Client: My target is the small ribosomal subunit protein bS6: MRHYEIVLLVHPDQSEQVPAMLERYKTLVTAANGKVHRVEDWGRFQLAYMINKLAKAHYLCLNIECSKETLAEIETGFRFNDAVLRHLTVKRDKAETGPSAVMKRVEKEEARKSSQQETAA

My starting binder is an antibody Fv, numbered sequentially along each chain: VH: QVQLVQSGAEVKKPGASVKVSCKASGYTFPFEYSHWVRQAPGQGLEWMGYIGIHLGETKYNEKFKGKATMTSDTSASTAYMELSSLRSDDTAVYYCARLSLMKSLPYYWGQGTTVTVSS VL: DIVMTQSPSTLSASVGDRVTITCKASQSIYNYLAWYQQKPGKAPKLLISDASTLQSGVPSRFSGSGSGTEFTLTISSLQPDDFATYFCQQDYNGRWTFGQGTKLEIK

A model of the two together, with the target as the first chain:
């Protein structure tokens, strides 16, 4: 069992598939006696450059503990899912459980937007 | 605070090679790319290519295929560019720039590395 | 390759002047355009990203506009520190190209 961090870019028009995708990947991990340590939904963000004529993507970050075989199965699913634009898998030395630096920035921006909406209403 | 620190200036003879490094200090983000840009004396900026820091995927400007070879060391957060068969017209300042694919994240430029090729 | 054509090549101006620099792309790059300032012996400094987004620490007298194929950098009231060379750069497809530069000189 090894620790992995997967950053996943999903087609921005396929955000409704995200909950089902995440449950599928979590199930693959737990069914093989692995653990899901953190799941972050970073939301939709502009890309630094166009990918497949898309200017935005829906970003997800998963931190899991699983075998190489389970990881390979998950990554094979990415290749055959047209909603998945790109992924990056990085090995980690330990479980990542607290909010990532990206997630902290996302949460700060969402709090700012909610405060502005309350004031406007 | 992230900084890109490049290796020091180099003086080389024609036919030699040089390897320039670009190390990020501090926090890095996923999907980071190191771009390389050169500037010959009195000239504009010329893009040479990029390398993905984590996966090592590369894209080269066709002009520099065979001249430049980019590599990375993920654990050291360092990108490298090697220039082979140096000629006098390879004299330039070589910059690295680090960019995340996620546009809302910061990107930065290194200070530049001067490579002088002379007899 | 996406060609970036910048004009003028050289611009002479006085402190307090309003100046504009134009950059034209050979195809639509949407808003994927950056403006840089470069002083002799220094790395390029990013001023504006996404055609119009002012970078942190850059004075508000700098502004960018445009989309598609035509873009403009404006300095509303020129200061002594603004005499430098300016470049536009596209990053639409991950392959960067730069305009040839505009040297802004004291007159």
């Amino acid at each position: 069992m090894r620790h992995y961090e997967i950053v996943l870019l999903v087609h921005p028009d396929q955000s409704e598939q995200v909950p089902a995708m995440l449950e599928r990947y979590k199930t693959l991990v737990t069914a093989a006696n692995g653990k899901v340590h953190r799941v972050e939904d970073w939301g939709r963000f502009q890309l630094a450059y166009m990918i497949n004529k898309l200017a935005k993507a829906h970003y997800l970050c998963l931190n899991i503990e699983c075998s190489k075989e389970t990881l390979a199965e998950i990554e094979t699913g990415f290749r055959f899912n047209d909603a998945v634009l790109r992924h990056l898998t990085v090995k980690r030395d330990k479980a990542e459980t607290g909010p990532s630096a990206v997630m902290k920035r996302v949460e700060k921006e969402e709090a700012r937007k909610s405060s502005q909406q309350e004031t406007a209403a | 605070q992230v900084q890109l620190v490049q290796s020091g200036a180099e003086v080389k003879k024609p036919g030699a090679s040089v390897k320039v490094s670009c190390k990020a200090s501090g926090y890095t983000f996923p999907f980071e790319y190191s771009h390389w840009v050169r500037q010959a004396p009195g000239q504009g900026l010329e893009w040479m290519g990029y390398i993905g820091i984590h996966l090592g995927e590369t894209k080269y400007n066709e002009k520099f295929k065979g001249k430049a070879t980019m590599t990375s060391d993920t654990s050291a957060s360092t990108a490298y560019m090697e220039l082979s068969s140096l000629r006098s017209d390879d004299t330039a300042v070589y910059y690295c720039a680090r960019l995340s694919l996620m546009k809302s994240l910061p990107y930065y430029w290194g200070q530049g590395t001067t490579v002088t090729v002379s007899s | 390759d996406i060609v970036m054509t910048q004009s003028p090549s050289t611009l002479s101006a006085s402190v307090g002047d309003r100046v504009t620099i134009t950059c034209k792309a050979s195809q639509s790059i949407y808003n994927y355009l950056a403006w840089y300032q470069q002083k002799p012996g220094k790395a390029p400094k990013l001023l504006i990203s996404d055609a119009s987004t002012l970078q942190s620490g850059v004075p508000s007298r700098f502004s960018g506009s445009g989309s598609g194929t035509e873009f403009t950098l404006t300095i509303s009231s020129l200061q002594p520190d603004d005499f430098a060379t300016y470049f536009c750069q596209q990053d639409y497809n991950g392959r960067w190209t730069f305009g040839q530069g505009t040297k802004l000189e004291i007159k």

Where does it sit?

Consultant: Against the target's strands, an adjoining loop and a helical stretch. All the structures and binding outcomes here are computed predictions, not measurements.

Client: What does VH Pro30→Leu do?

Consultant: The proline rests against target Val7 and Trp42. This candidate is far inferior to the start by the score and cannot be placed reliably. Proline's compact, rigid ring probably helps CDR-H1 fit here.

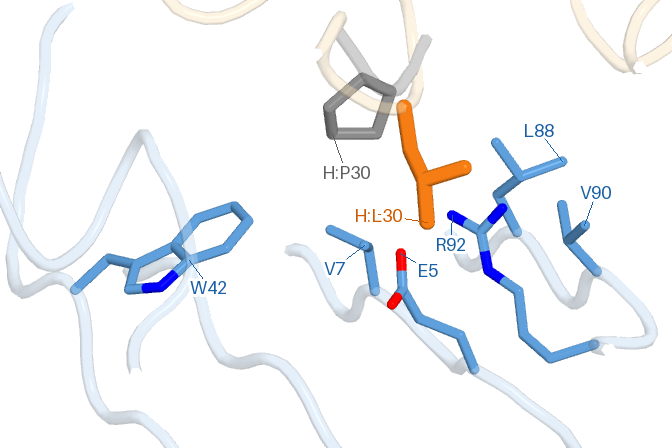
VH Pro30→Leu, old side chain gray and new orange, with target residues including Val7 and Trp42 in blue. Here and below, any dashes link polar atoms that lie close in one sampled model; the text counts only contacts that most of the models share.

Client: And VH Phe31→Arg, Leu55→Thr and Ser104→Gln?

Consultant: Phe31 lies against target Val7, Leu9, Arg86, His87 and Leu88; Leu55 meets target Leu88, and Ser104 target Phe45. By the score, the combination is far inferior. Its pose is uncertain. Arginine may suit that largely nonpolar patch poorly, but the mutations' effects cannot be separated.

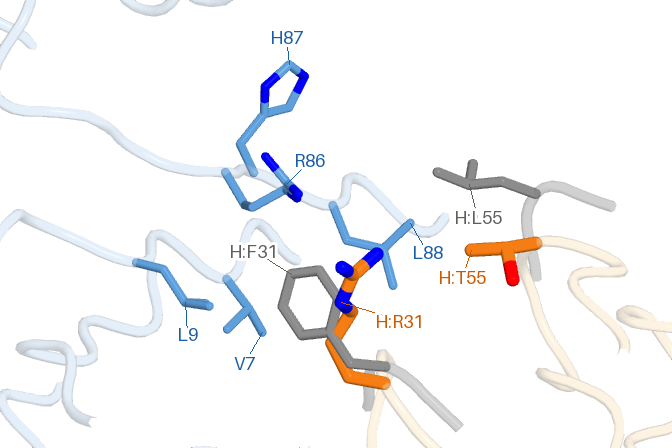
VH Phe31→Arg and Leu55→Thr, with target Val7, Leu9, Arg86, His87 and Leu88.

Client: What about VH Tyr33→Phe?

Consultant: The tyrosine hydrogen-bonds to target Arg86. The candidate is inferior by the score, with no dependable pose. Only a hydroxyl is removed, suggesting that this polar group helps position the binder.

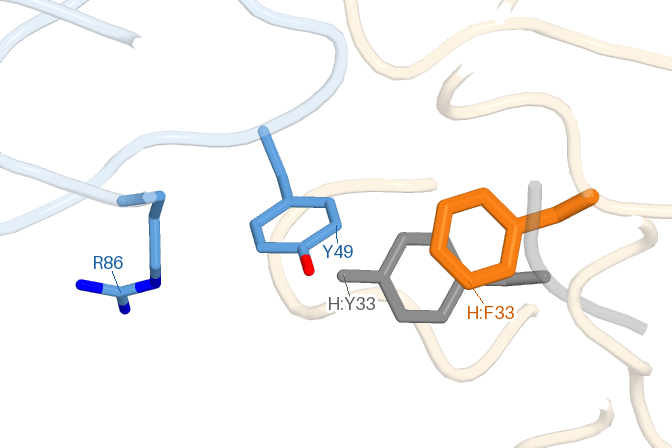
VH Tyr33→Phe, with target Tyr49 and Arg86.

Client: How about VH Phe31→Tyr and Leu105→Asp, with VL Asn93→Leu?

Consultant: Phe31 covers the patch around target Val7 and Leu9. Leu105 only grazes target Val102 and Arg105, as Asn93 does target Tyr49. This set is far inferior by the score, and its placement is unresolved. Burying a hydroxyl or a charge might be costly, though no single cause is established.

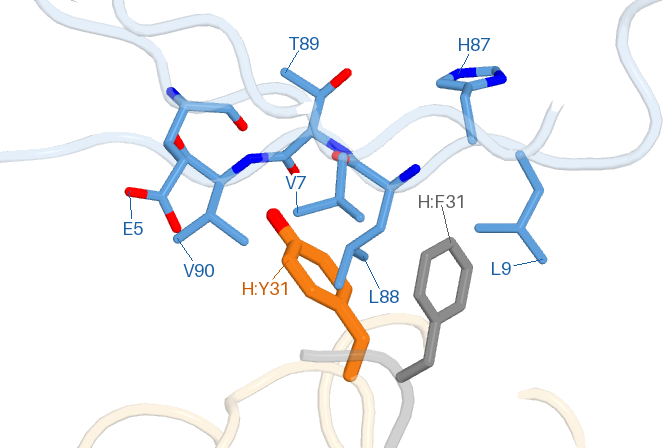
VH Phe31→Tyr, laid onto the earlier pose, with target residues including Val7, Leu9 and Leu88.

Client: And VH Ile53→Leu and His54→Asn, with VL Asn31→Ser?

Consultant: His54 touches target Leu88 and Val90, Ile53 has no consistent partner, and Asn31 brushes target Gln46. The result is inferior by the score. Without a trustworthy pose, contacts cannot explain why.

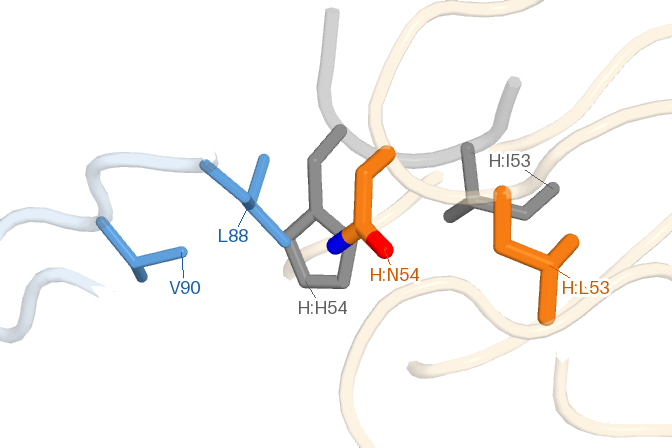
VH His54→Asn and Ile53→Leu, with target Leu88 and Val90.

Client: What happens with VH Tyr33→Phe, Met102→Leu and Lys103→Val?

Consultant: Tyr33 bonds to target Arg86, and Met102 nestles among target Trp42, Phe45, Tyr59 and Val102. Lys103 runs along target Gln46, Leu47 and Ala48, bonding backbone to backbone with Gln46. The candidate is far inferior by the score, so the start remains the current lead. No reliable pose emerges. Branched side chains may fit CDR-H3 poorly, but Tyr33→Phe already carries a cost alone.

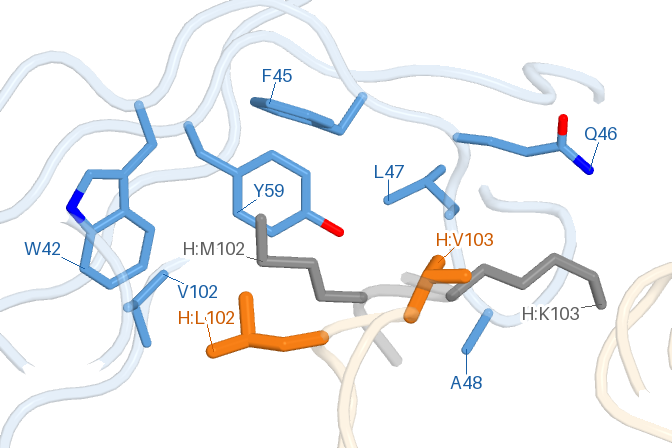
VH Met102→Leu and Lys103→Val, with target residues including Trp42, Phe45, Gln46 and Tyr59.

Client: What about VH Gly52→Glu and Ser104→Ala?

Consultant: Gly52 makes no lasting contact, while Ser104 touches target Phe45. The pair is superior by the score and becomes the current lead. Ala104 keeps that contact, Glu52 has no stable partner in this model, and VH His54 loses target Val90. These contacts do not explain the gain.

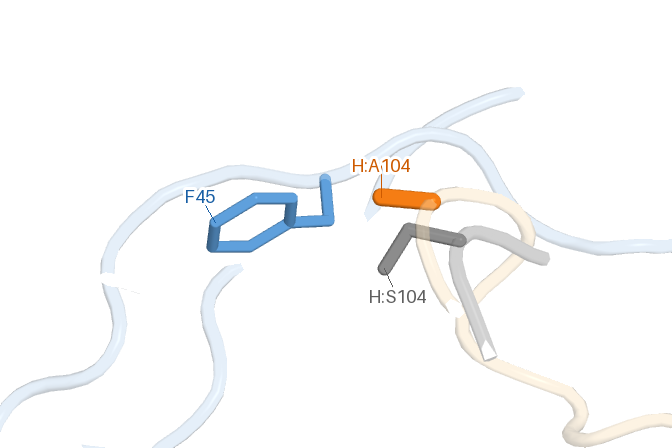
VH Ser104→Ala, with target Phe45.

Client: And VH His54→Asn alone?

Consultant: The histidine leans on target Leu88. By the score, this candidate is inferior to the current lead. Asparagine still reaches Leu88, but perhaps covers it less well than the ring does.

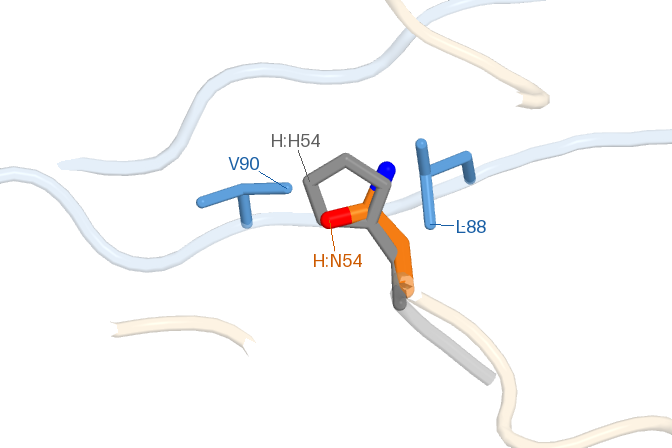
VH His54→Asn, with target Leu88 and Val90.

Client: How does VH Leu55→Tyr fare?

Consultant: This leucine also sits against target Leu88. The mutation proves inferior by the score. Tyrosine retains the contact and adds a hydrogen bond to the backbone of target Thr89, which may not repay the cost of accommodating the ring in this setting.

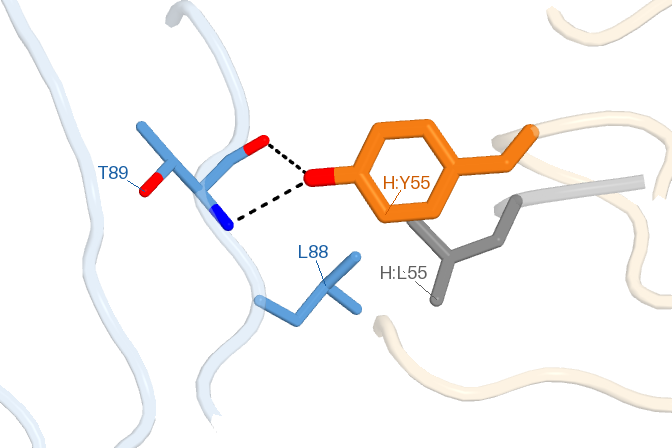
VH Leu55→Tyr, with target Leu88 and Thr89.

Client: And VH Leu55→Tyr with VL Tyr32→Asn and Thr53→Gln?

Consultant: Leu55 meets target Leu88; Tyr32 lies across target Ala48, Tyr49 and Met50; Thr53 has no regular contact. This candidate is superior by the score, and all three mutations carry forward.

Tyr55 now bonds to the backbone of target His87, Asn32 has no steady partner, and Gln53 skims target Glu109 and Arg112. Target Tyr49 trades a hydrogen bond with VH Tyr33 for bonds with VH His35 and VL Asp91. The VL Leu54 backbone bonds to target Arg112, while VL Tyr92 lets go of target Met50. Since Leu55→Tyr alone is inferior, one or both VL mutations probably help, perhaps by letting the interface resettle.

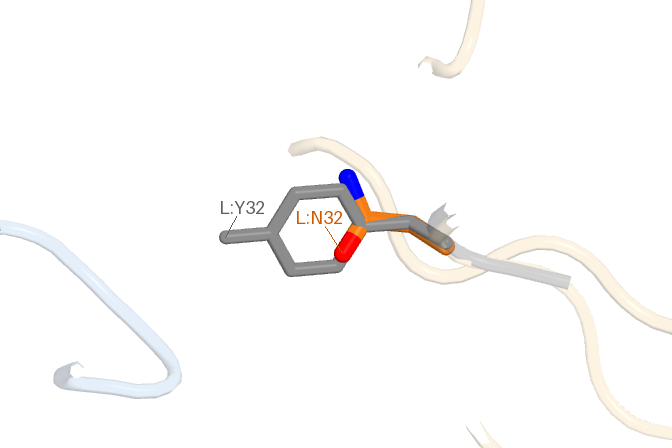
VL Tyr32→Asn, with the old binder laid onto the new pose and no target residue close enough to draw.

Client: What does VH Leu101→Thr do?

Consultant: The leucine contacts target Leu47, Tyr49 and Ile51, and its backbone pairs with that of target Ala48. Threonine is superior by the score and joins the current lead. It preserves the backbone bond and adds a hydrogen bond to target Tyr59. Target Tyr49 gains packing from VH His35 and Tyr50, plus a hydrogen bond from VL Trp96. The smaller, polar side chain plausibly satisfies one target tyrosine while making room around the other.

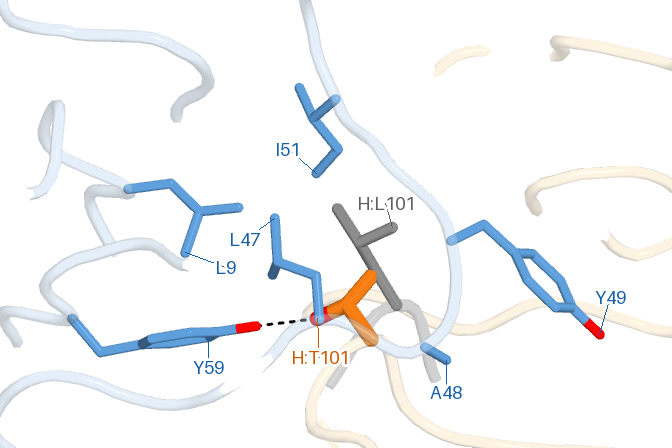
VH Leu101→Thr, with target residues including Ala48, Tyr49 and Tyr59.

Client: And VH Glu57→Asp?

Consultant: The glutamate forms a salt bridge with target Arg86. The candidate is about level by the score, so the current lead keeps Glu57. Aspartate makes the same bridge, suggesting that charge matters more than length here.

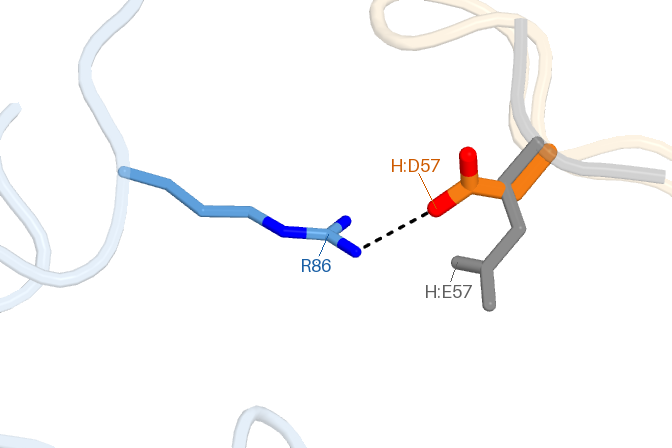
VH Glu57→Asp, with target Arg86.

Client: How about VH His54→Asn and Tyr107→Pro, with VL Tyr30→Gly?

Consultant: His54 touches target Leu88, and neither tyrosine consistently contacts the target. Superior by the score, this candidate becomes the current lead. Asn54 stays on Leu88, while Pro107 and Gly30 have no stable partners. VH Leu99 gains contact with target Tyr49, and VH Leu105 with target Glu109. Because His54→Asn alone is inferior in an earlier background, the other mutations may be helping indirectly through loop shape.

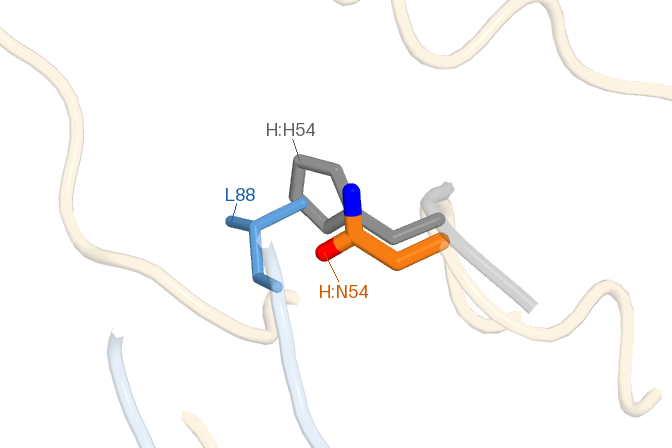
VH His54→Asn, with target Leu88.

Client: What about VH Tyr33→Thr, Leu99→Phe and Pro106→Ala?

Consultant: Tyr33 and Leu99 both press against target Tyr49, and Pro106 against target Glu109. By the score, this set is far inferior. Thr33 still touches Tyr49, but Phe99 shifts to target Ala48, and Ala106 only grazes target Arg105. Although VH Thr101 gains contact with Tyr49, VH His35 loses both its packing and its hydrogen bond there. The VH Ala104 backbone also loses its bond to target Lys113. Disturbing the pocket around Tyr49 is a plausible cause, though no mutation can be singled out.

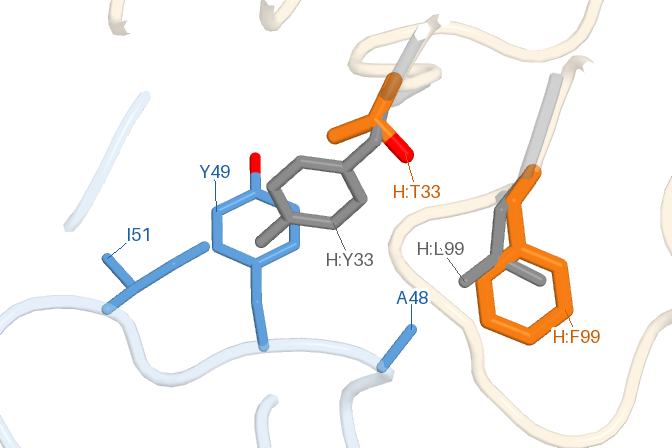
VH Tyr33→Thr and Leu99→Phe, with target Ala48, Tyr49 and Ile51.

Client: Which design is best overall?

Consultant: The current lead, which is far superior to the start by the score and has a confidently predicted interface. It carries VH Gly52→Glu, His54→Asn, Leu55→Tyr, Leu101→Thr, Ser104→Ala and Tyr107→Pro, with VL Tyr30→Gly, Tyr32→Asn and Thr53→Gln.

Its sequence is: VH: QVQLVQSGAEVKKPGASVKVSCKASGYTFPFEYSHWVRQAPGQGLEWMGYIEINYGETKYNEKFKGKATMTSDTSASTAYMELSSLRSDDTAVYYCARLSTMKALPPYWGQGTTVTVSS VL: DIVMTQSPSTLSASVGDRVTITCKASQSIGNNLAWYQQKPGKAPKLLISDASQLQSGVPSRFSGSGSGTEFTLTISSLQPDDFATYFCQQDYNGRWTFGQGTKLEIK

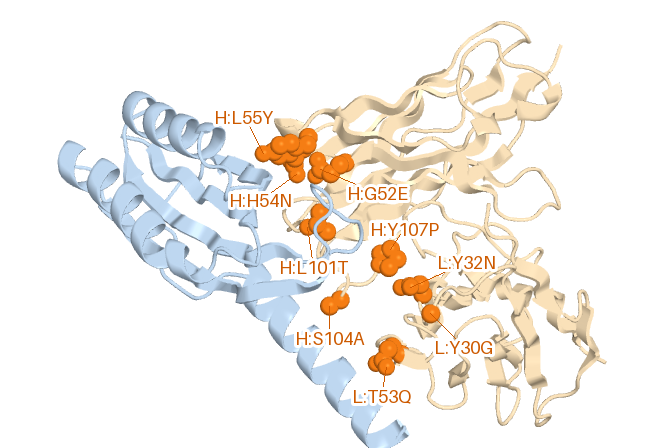
The whole final complex, target pale blue and binder pale orange, with side chains that differ from the start as orange spheres.

Client: So what does this target want from a binder?

Consultant: The predictions favor nonpolar packing on its strands: VH Pro30 and Phe31 around target Val7, and VH Met102 among target Trp42, Phe45 and Tyr59. They favor a small, polar threonine at VH 101 facing target Tyr59, with CDR-H3 backbone bonds to target Gln46 and Ala48.

In the best model, target Tyr49 is enclosed by VH Tyr33, His35, Tyr50 and Leu99 and VL Asp91 and Trp96, a mix of packing and hydrogen-bonding groups. Acidic side chains meet the target's basic ones: VH Glu52 and Glu57 pair with Arg86, and VL Asp50 with Lys113.

The predictions disfavor leucine at VH 30 and removing the VH Tyr33 hydroxyl. Replacing VH Phe31, Leu99 or Met102 also looks risky, though that evidence comes only from combinations. At VH 54 and 55, they favor judging side chains in context, since a mutation that is inferior alone can belong to a superior candidate.